# A nanobody against an Actinomycetes transposase

The target was a transposase from Actinomycetes, possibly a single domain of the protein.

Target sequence: MSIIMESMGKKRPRPRRSFTPEFKAEIVELCQRGDRTLRQVSQDFDLTETAVRDWVKQADLDAGARTDGLTSSERDELAQLRRENRRLREDVDILKRATAFFAKETR

Starting nanobody (VHH), numbered sequentially along the chain: QVQLVESGGGLVQPGRSLRLSCAASGYTLSHSSTAWYRQAPGKQRELVASIARDGSTDYADSVKGRFTISRDNGKNTVYLQMNSLKPEDTAVYYCNVPLFDYWGQGTQVTVSS

Structure prediction before any mutation:
């Protein structure tokens, strides 16, 4: 029991947090308003600066305020097309194997 | 790619005026704060003026009443009108978008008789 308790005394990883779109929008607005720096907002809400910066960048992309990346809609479409492409490649592989099998069956 | 390009610097006599421009590409300046900083030789960079998303402005005490920051959303450009220039205003002036830490290359302002 004590050895297990000492092992459990190691620092646990923080739980991963999920954030609502409404919360992200509030953080983005605070940063864009500029009353506090991005660092101050990150510290005040216990967020990483990287996460906050990504949220603000994505919001600006979606609003058309910058052009150096994809909108959320474009990213979602790209992900869907990549999944479909992988599935189509799998289907072609299946058909190639099936065709090879049937070619051996027909002499 | 986001780019900030300053212009309008130069050599002027004390008491004269200059207008600096910061033109942005790849980013719409009206979506967050834009700031002007300056750095004189041997000194730390200091904030001169800022304009917020809602258009509200703020100024360093040393330039209040002499400098005016403004934004033209149609041209995606922020200006710094510098009146009653003093030798102490001599510096390289930088345009900055603090939210993403974007900086221009700077423009030299020299006030000398």

Every structure and outcome here reflects a computational prediction of the interface, and none was measured at the bench.

## CDR1 and CDR2 near target Q32 and A65

With the starting design as the parent sequence, T28→S together with S32→Y sharply lowered predicted affinity. In the parent, binder T28 lay against target A65 and hydrogen-bonded to its backbone, while binder S32 only grazed target Q32. The mutant could not be placed reliably on the target, and either the lost methyl group or the added ring could have been responsible.

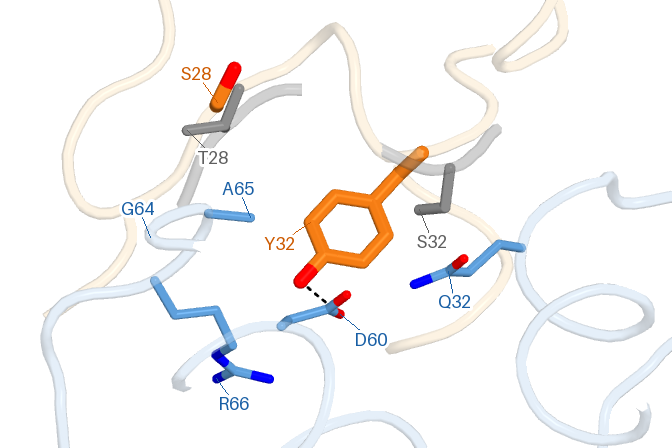
T28→S and S32→Y near target Q32, D60 and A65, with old side chains in gray, new ones in orange and target residues in blue. These views use one predicted model apiece and draw its polar contacts as dashes; some don't hold up in repeat predictions, and the text doesn't count them.

On pairing S32→L with R53→L, predicted binding went far down. Binder R53, in CDR2, had rested against target Q32 and hydrogen-bonded to it. A leucine side chain cannot make that bond, but the mutant had no dependable binding geometry, and this loss could not be separated from the extra bulk at binder position 32.

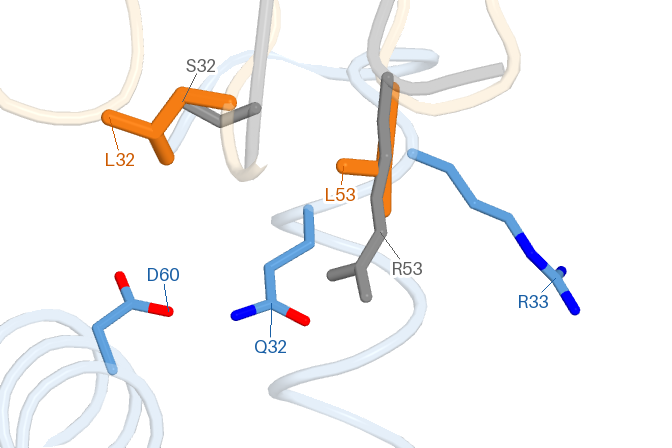
R53→L and S32→L beside target Q32, R33 and D60.

With T28→I and H31→F, affinity was expected to decrease greatly. Binder H31 had hydrogen-bonded to target D60 and, like T28, leaned on target A65. Both mutations removed polar groups from a hydrogen-bonded patch, which may explain why no well-defined complex emerged.

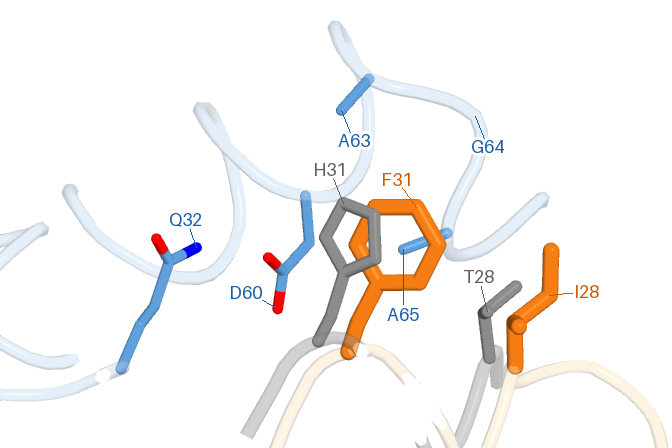
H31→F and T28→I beside target Q32, D60, A63 and A65.

For this binder, S32→W alone severely hindered modelled binding and left its placement uncertain. The serine had made only a glancing contact with target Q32, so there was little direct interaction to lose. More plausibly, the large indole crowded the interface or disturbed the shape of CDR1.

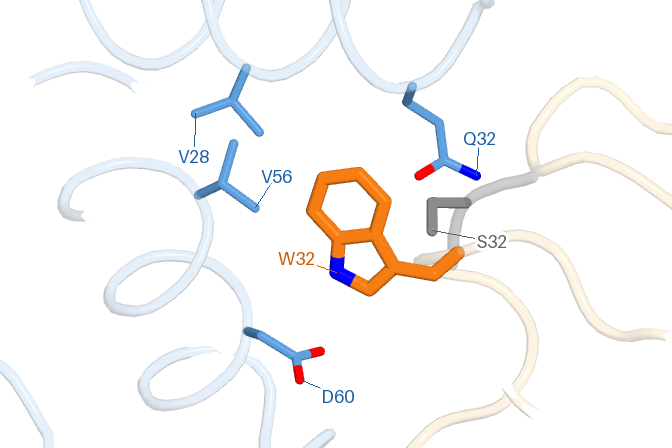
S32→W among target V28, Q32, V56 and D60.

Against the same parent sequence, S32→E also lowered predicted affinity steeply, with no reliable docking. A carboxylate near target D60 could have been repelled. However, charge could not account for the tryptophan result, and a shared explanation was that binder position 32 needed a small residue.

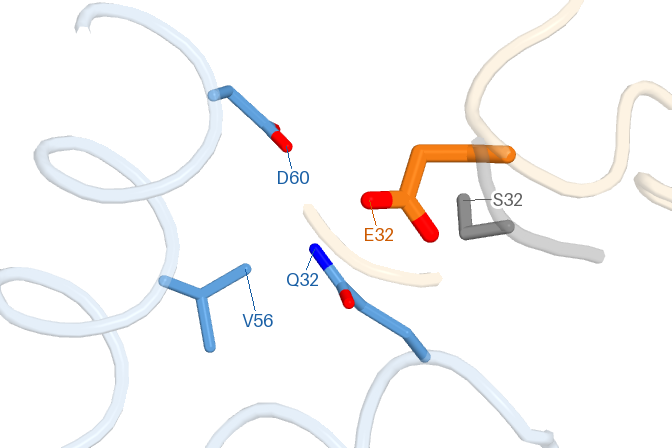
S32→E near target Q32, V56 and D60.

## The CDRs along the target helices and the A65–R66 loop

After F100→P, computed binding dropped a long way. Binder F100, in CDR3, had nestled against target R53, V56, K57 and R66, where a valine and the aliphatic stems of basic residues offered a surface suited to an aromatic ring. Proline has much less reach and restricts the backbone, and either property might have cost the mutant a settled position on the target.

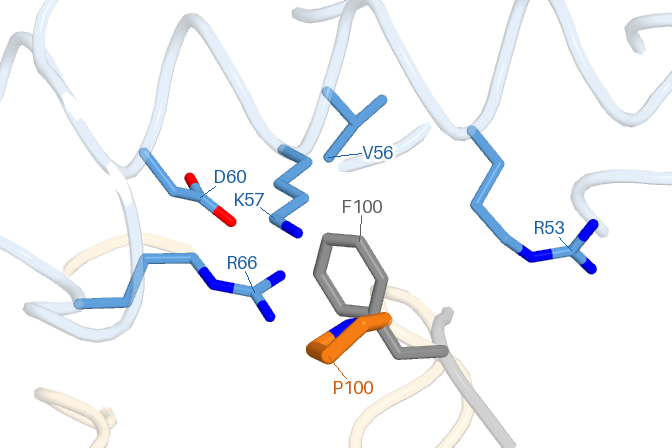
F100→P beside target R53, V56, K57 and R66.

In the case of Y27→A, a large decrease in affinity was predicted, and the complex became poorly defined. Binder Y27 had merely brushed target D60, A65 and R66, so its contacts did not explain the size of the effect. The ring may have supported the conformation of CDR1.

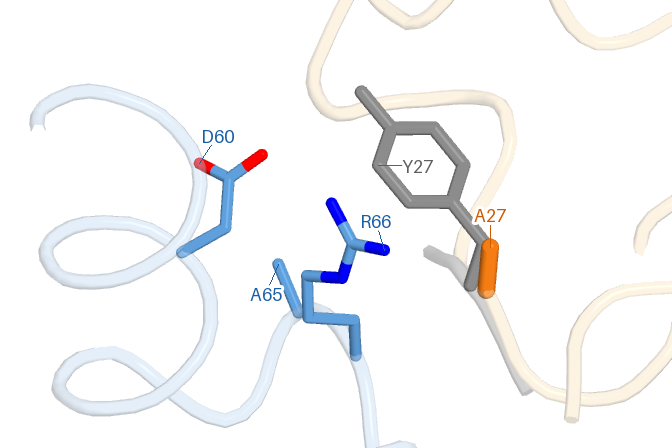
Y27→A near target D60, A65 and R66.

The mutation T28→P strongly hindered predicted binding. Binder T28 had made two hydrogen bonds to the backbone of target A65, one through its own main chain. Proline lacks both an amide hydrogen and a hydroxyl, so it probably could not sustain this pairing, although the mutant's structure was too uncertain to check.

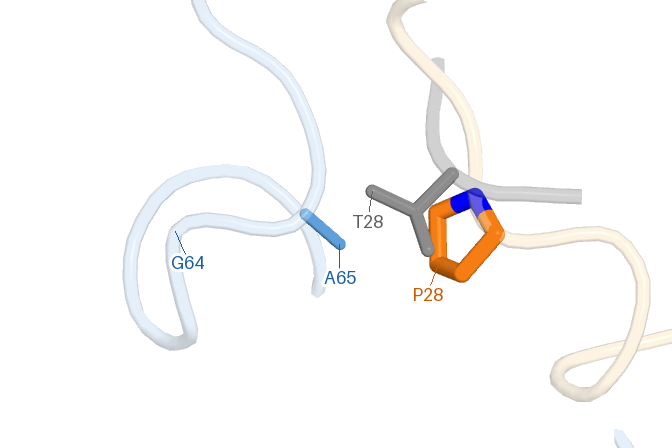
T28→P next to target G64 and A65.

Relative to the parent sequence, H31→I with L99→Y greatly lowered computed affinity and gave no trustworthy arrangement. Binder L99 had fitted against target C31, Q32, L38 and V56, a largely hydrophobic patch. Tyrosine may have been too large there, but isoleucine also removed the group that had bonded to target D60, so neither mutation could be singled out.

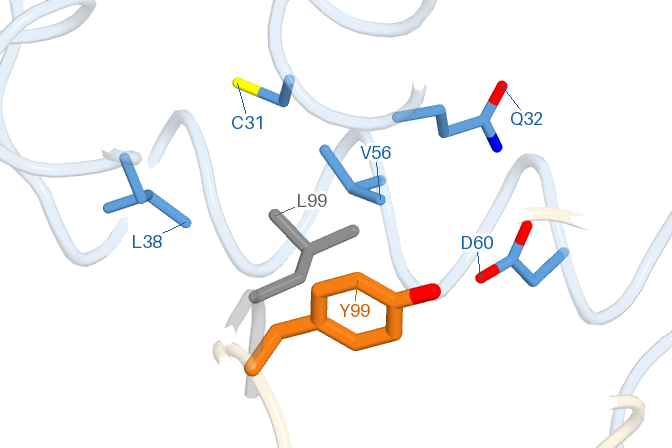
L99→Y, overlaid on the parent's pose, among target C31, Q32, L38 and V56.

On combining S32→N and R53→Y, modelled binding again went far down, without a clear binding mode. Even asparagine is larger than the serine that had skimmed target Q32. Tyrosine, meanwhile, replaced the flexible, charged arginine that had hydrogen-bonded to the same glutamine. Keeping polar groups at both positions was apparently not enough.

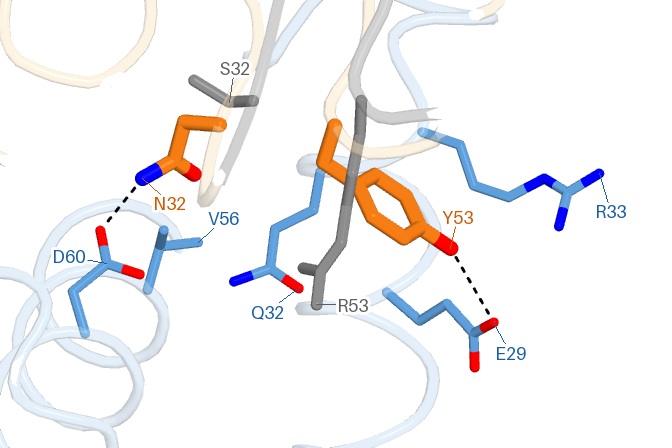
R53→Y and S32→N near target E29, Q32, R33 and D60.

With H31→S and F100→G, affinity was expected to fall heavily. Serine was probably too short to reach target D60 as the histidine had, and glycine removed the entire ring that had covered target V56 and its neighbours. The nanobody could no longer be positioned with confidence, and the two effects remained entangled.

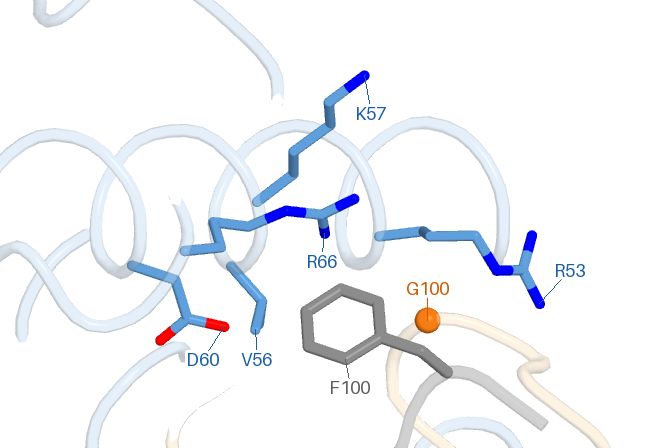
F100→G beside target R53, V56, K57 and R66.

For this binder, S33→L was predicted to be roughly binding-neutral. The serine had lightly touched target R33, Q32 and G34, and the leucine made similarly faint contact with the last two. Unlike its neighbour, binder position 33 seemed to have room for a larger side chain but little use for one. The parent sequence was kept.

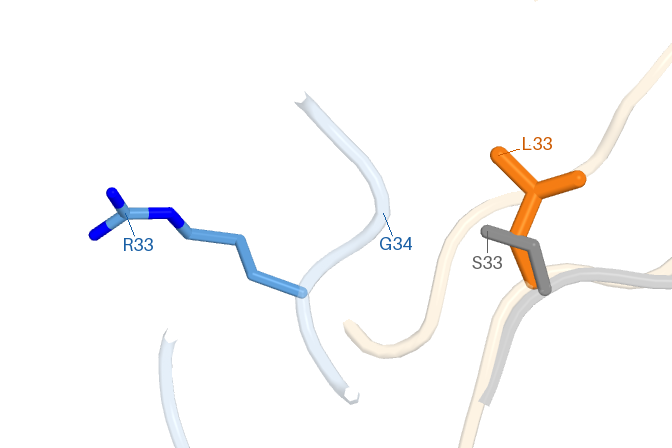
S33→L next to target R33 and G34.

Compared with the parent sequence, F100→W kept predicted affinity near baseline. Tryptophan preserved the packing against target R53, V56 and K57, lost that against R66, and added a hydrogen bond to target D60. The gain and loss may have offset each other. The site evidently accommodated another aromatic residue, but the mutation was not carried forward.

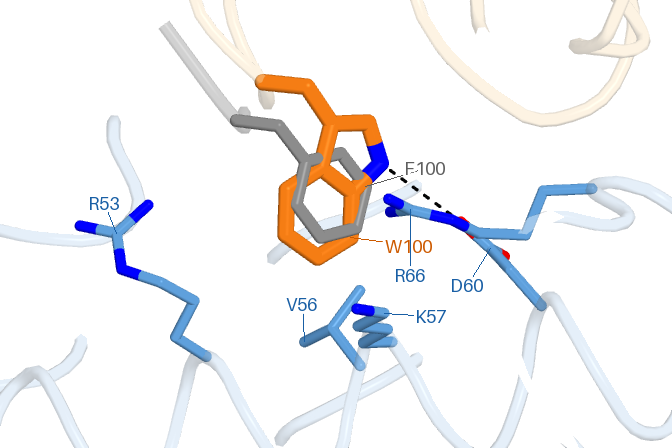
F100→W among target R53, V56, K57, D60 and R66.

## CDR1 opposite target T67, D68 and D60

After G26→R, predicted binding went up by a large margin. Binder G26 had held target T67 through a single hydrogen bond between the main chains. Arginine retained it, added hydrogen bonds to the backbone and side chain of T67, and lay against target D68. A long side chain rich in donors seemed well suited to this polar loop. Its charge may also have complemented D68, although no salt bridge appeared. This mutant became the parent sequence.

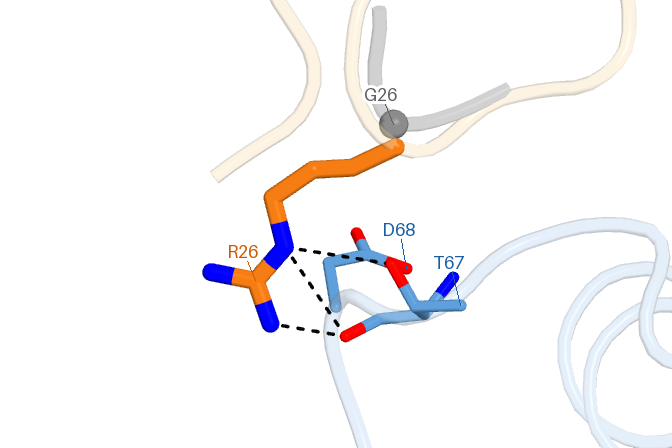
G26→R alongside target T67 and D68.

With H31→R and S33→L added to the R26 parent, affinity was expected to increase. Where histidine had hydrogen-bonded to target D60, binder R31 formed a salt bridge and packed against both D60 and A65. Binder L33 only grazed target Q32. Elsewhere, binder R53 traded its hydrogen bond to target Q32 for a salt bridge with target E29. Because S33→L alone had made little difference earlier, R31 was the likelier source of the gain, though H31→R was not tested by itself. Both mutations entered the parent sequence.

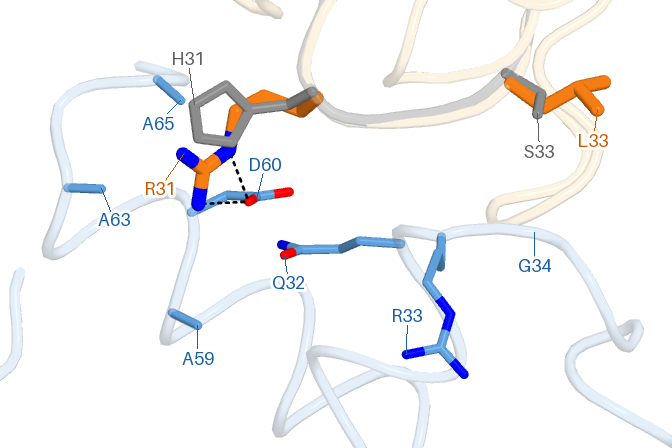
H31→R and S33→L near target Q32, G34, D60 and A65.

## CDR3 and CDR1 around target R66 and D60

In this background, Y102→K hindered modelled binding. Binder Y102 had hydrogen-bonded to target R66 and rested against it, whereas lysine found no lasting partner, perhaps because it brought a positive charge up to an arginine. Binder Y27 also lost its packing against target R66, and binder F100 lost its packing against target R53 and V56. The tyrosine, which appeared to help seat these other rings, was retained.

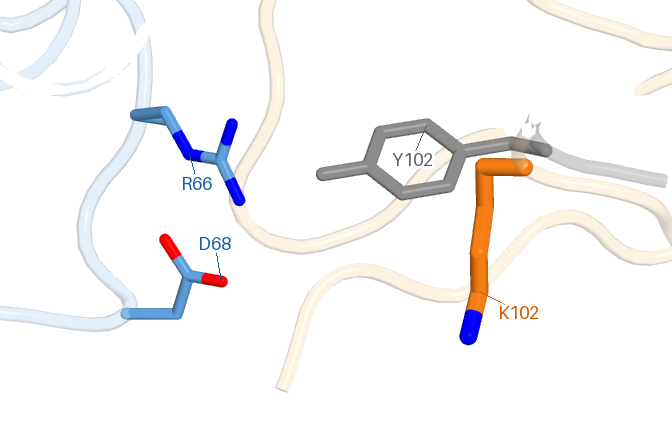
Y102→K near target R66 and D68.

Taking the parent sequence as the baseline, R31→F lowered predicted affinity sharply. Phenylalanine still lay against target A65 but gave up both the salt bridge and the packing with target D60. Binder R53 also switched back from target E29 to its hydrogen bond with target Q32. This single mutation suggested that bulk at position 31 was no substitute for a partner to the aspartate.

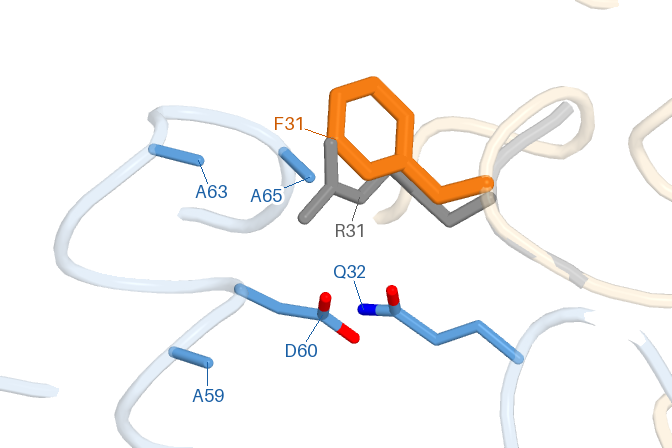
R31→F among target A59, D60, A63 and A65.

On reverting R31→H together with F100→G, computed binding went far down. Histidine hydrogen-bonded to target Q32 and D60 and still touched A65, but the salt bridge was gone. Glycine kept none of the ring's contacts with target R53, V56 and K57. In addition, binder T28 lost a hydrogen bond to the backbone of target A65, and binder L99 drew away from target L38. Either mutation could have contributed to this wider loosening.

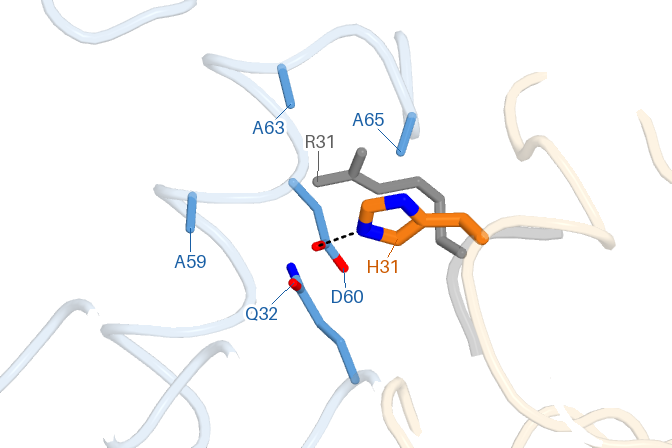
R31→H near target Q32, D60 and A65.

In the case of Y27→N, affinity was predicted to decrease greatly, and no reliable complex was obtained. In this parent, binder Y27 packed against target R66, a contact that the shorter, polar asparagine was unlikely to reproduce. Together with the earlier alanine mutant, this pointed to a need for the ring, whether for contact or for shaping CDR1.

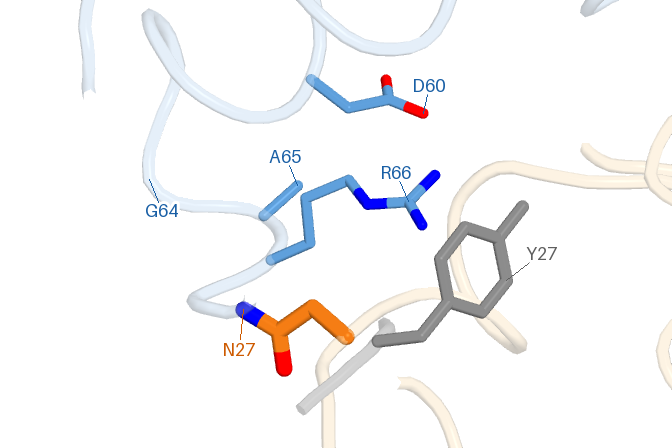
Y27→N, overlaid on the parent's pose, near target D60, A65 and R66.

## The interface as a whole

The best design carried G26→R, H31→R and S33→L, and its predicted binding was far better than that of the starting nanobody.

Final sequence: QVQLVESGGGLVQPGRSLRLSCAASRYTLSRSLTAWYRQAPGKQRELVASIARDGSTDYADSVKGRFTISRDNGKNTVYLQMNSLKPEDTAVYYCNVPLFDYWGQGTQVTVSS

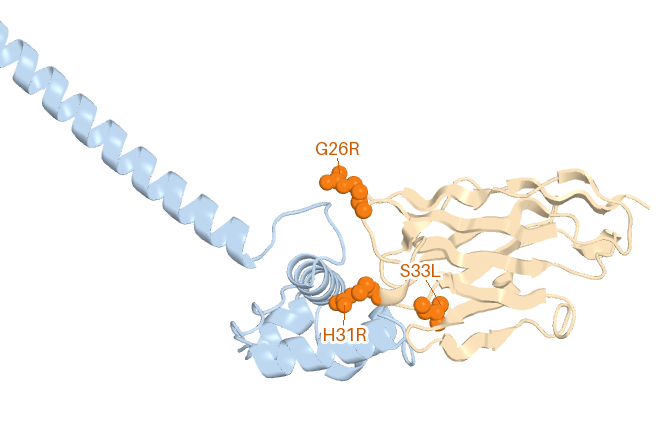
The whole final complex, with the target in pale blue, the binder in pale orange and the side chains that differ from the start as orange spheres.

The predictions favored a binder that met this target's acidic and polar residues with arginines: R26 at target T67 and D68, R31 at target D60, and R53 at target E29 and Q32. Main-chain hydrogen bonds from binder positions 26 and 28 held CDR1 along the target loop. Every mutant that replaced T28 fared much worse, though only proline was tested alone.

For packing, the favored design used binder L99 against target C31, Q32, L38 and V56, and an aromatic residue at position 100 against target R53, V56 and K57, where phenylalanine and tryptophan served about equally. Binder Y27 and Y102 both rested on target R66. Binder position 33 accepted serine or leucine, while position 32 did best as a small serine.

The predictions argued against enlarging binder position 32, putting proline at 28 or 100, removing the rings at 27 or 100, and facing target D60 with a nonpolar residue at 31. Positive charge was favored only where the target offered a suitable partner, and lysine at binder position 102, beside target R66, weakened predicted binding.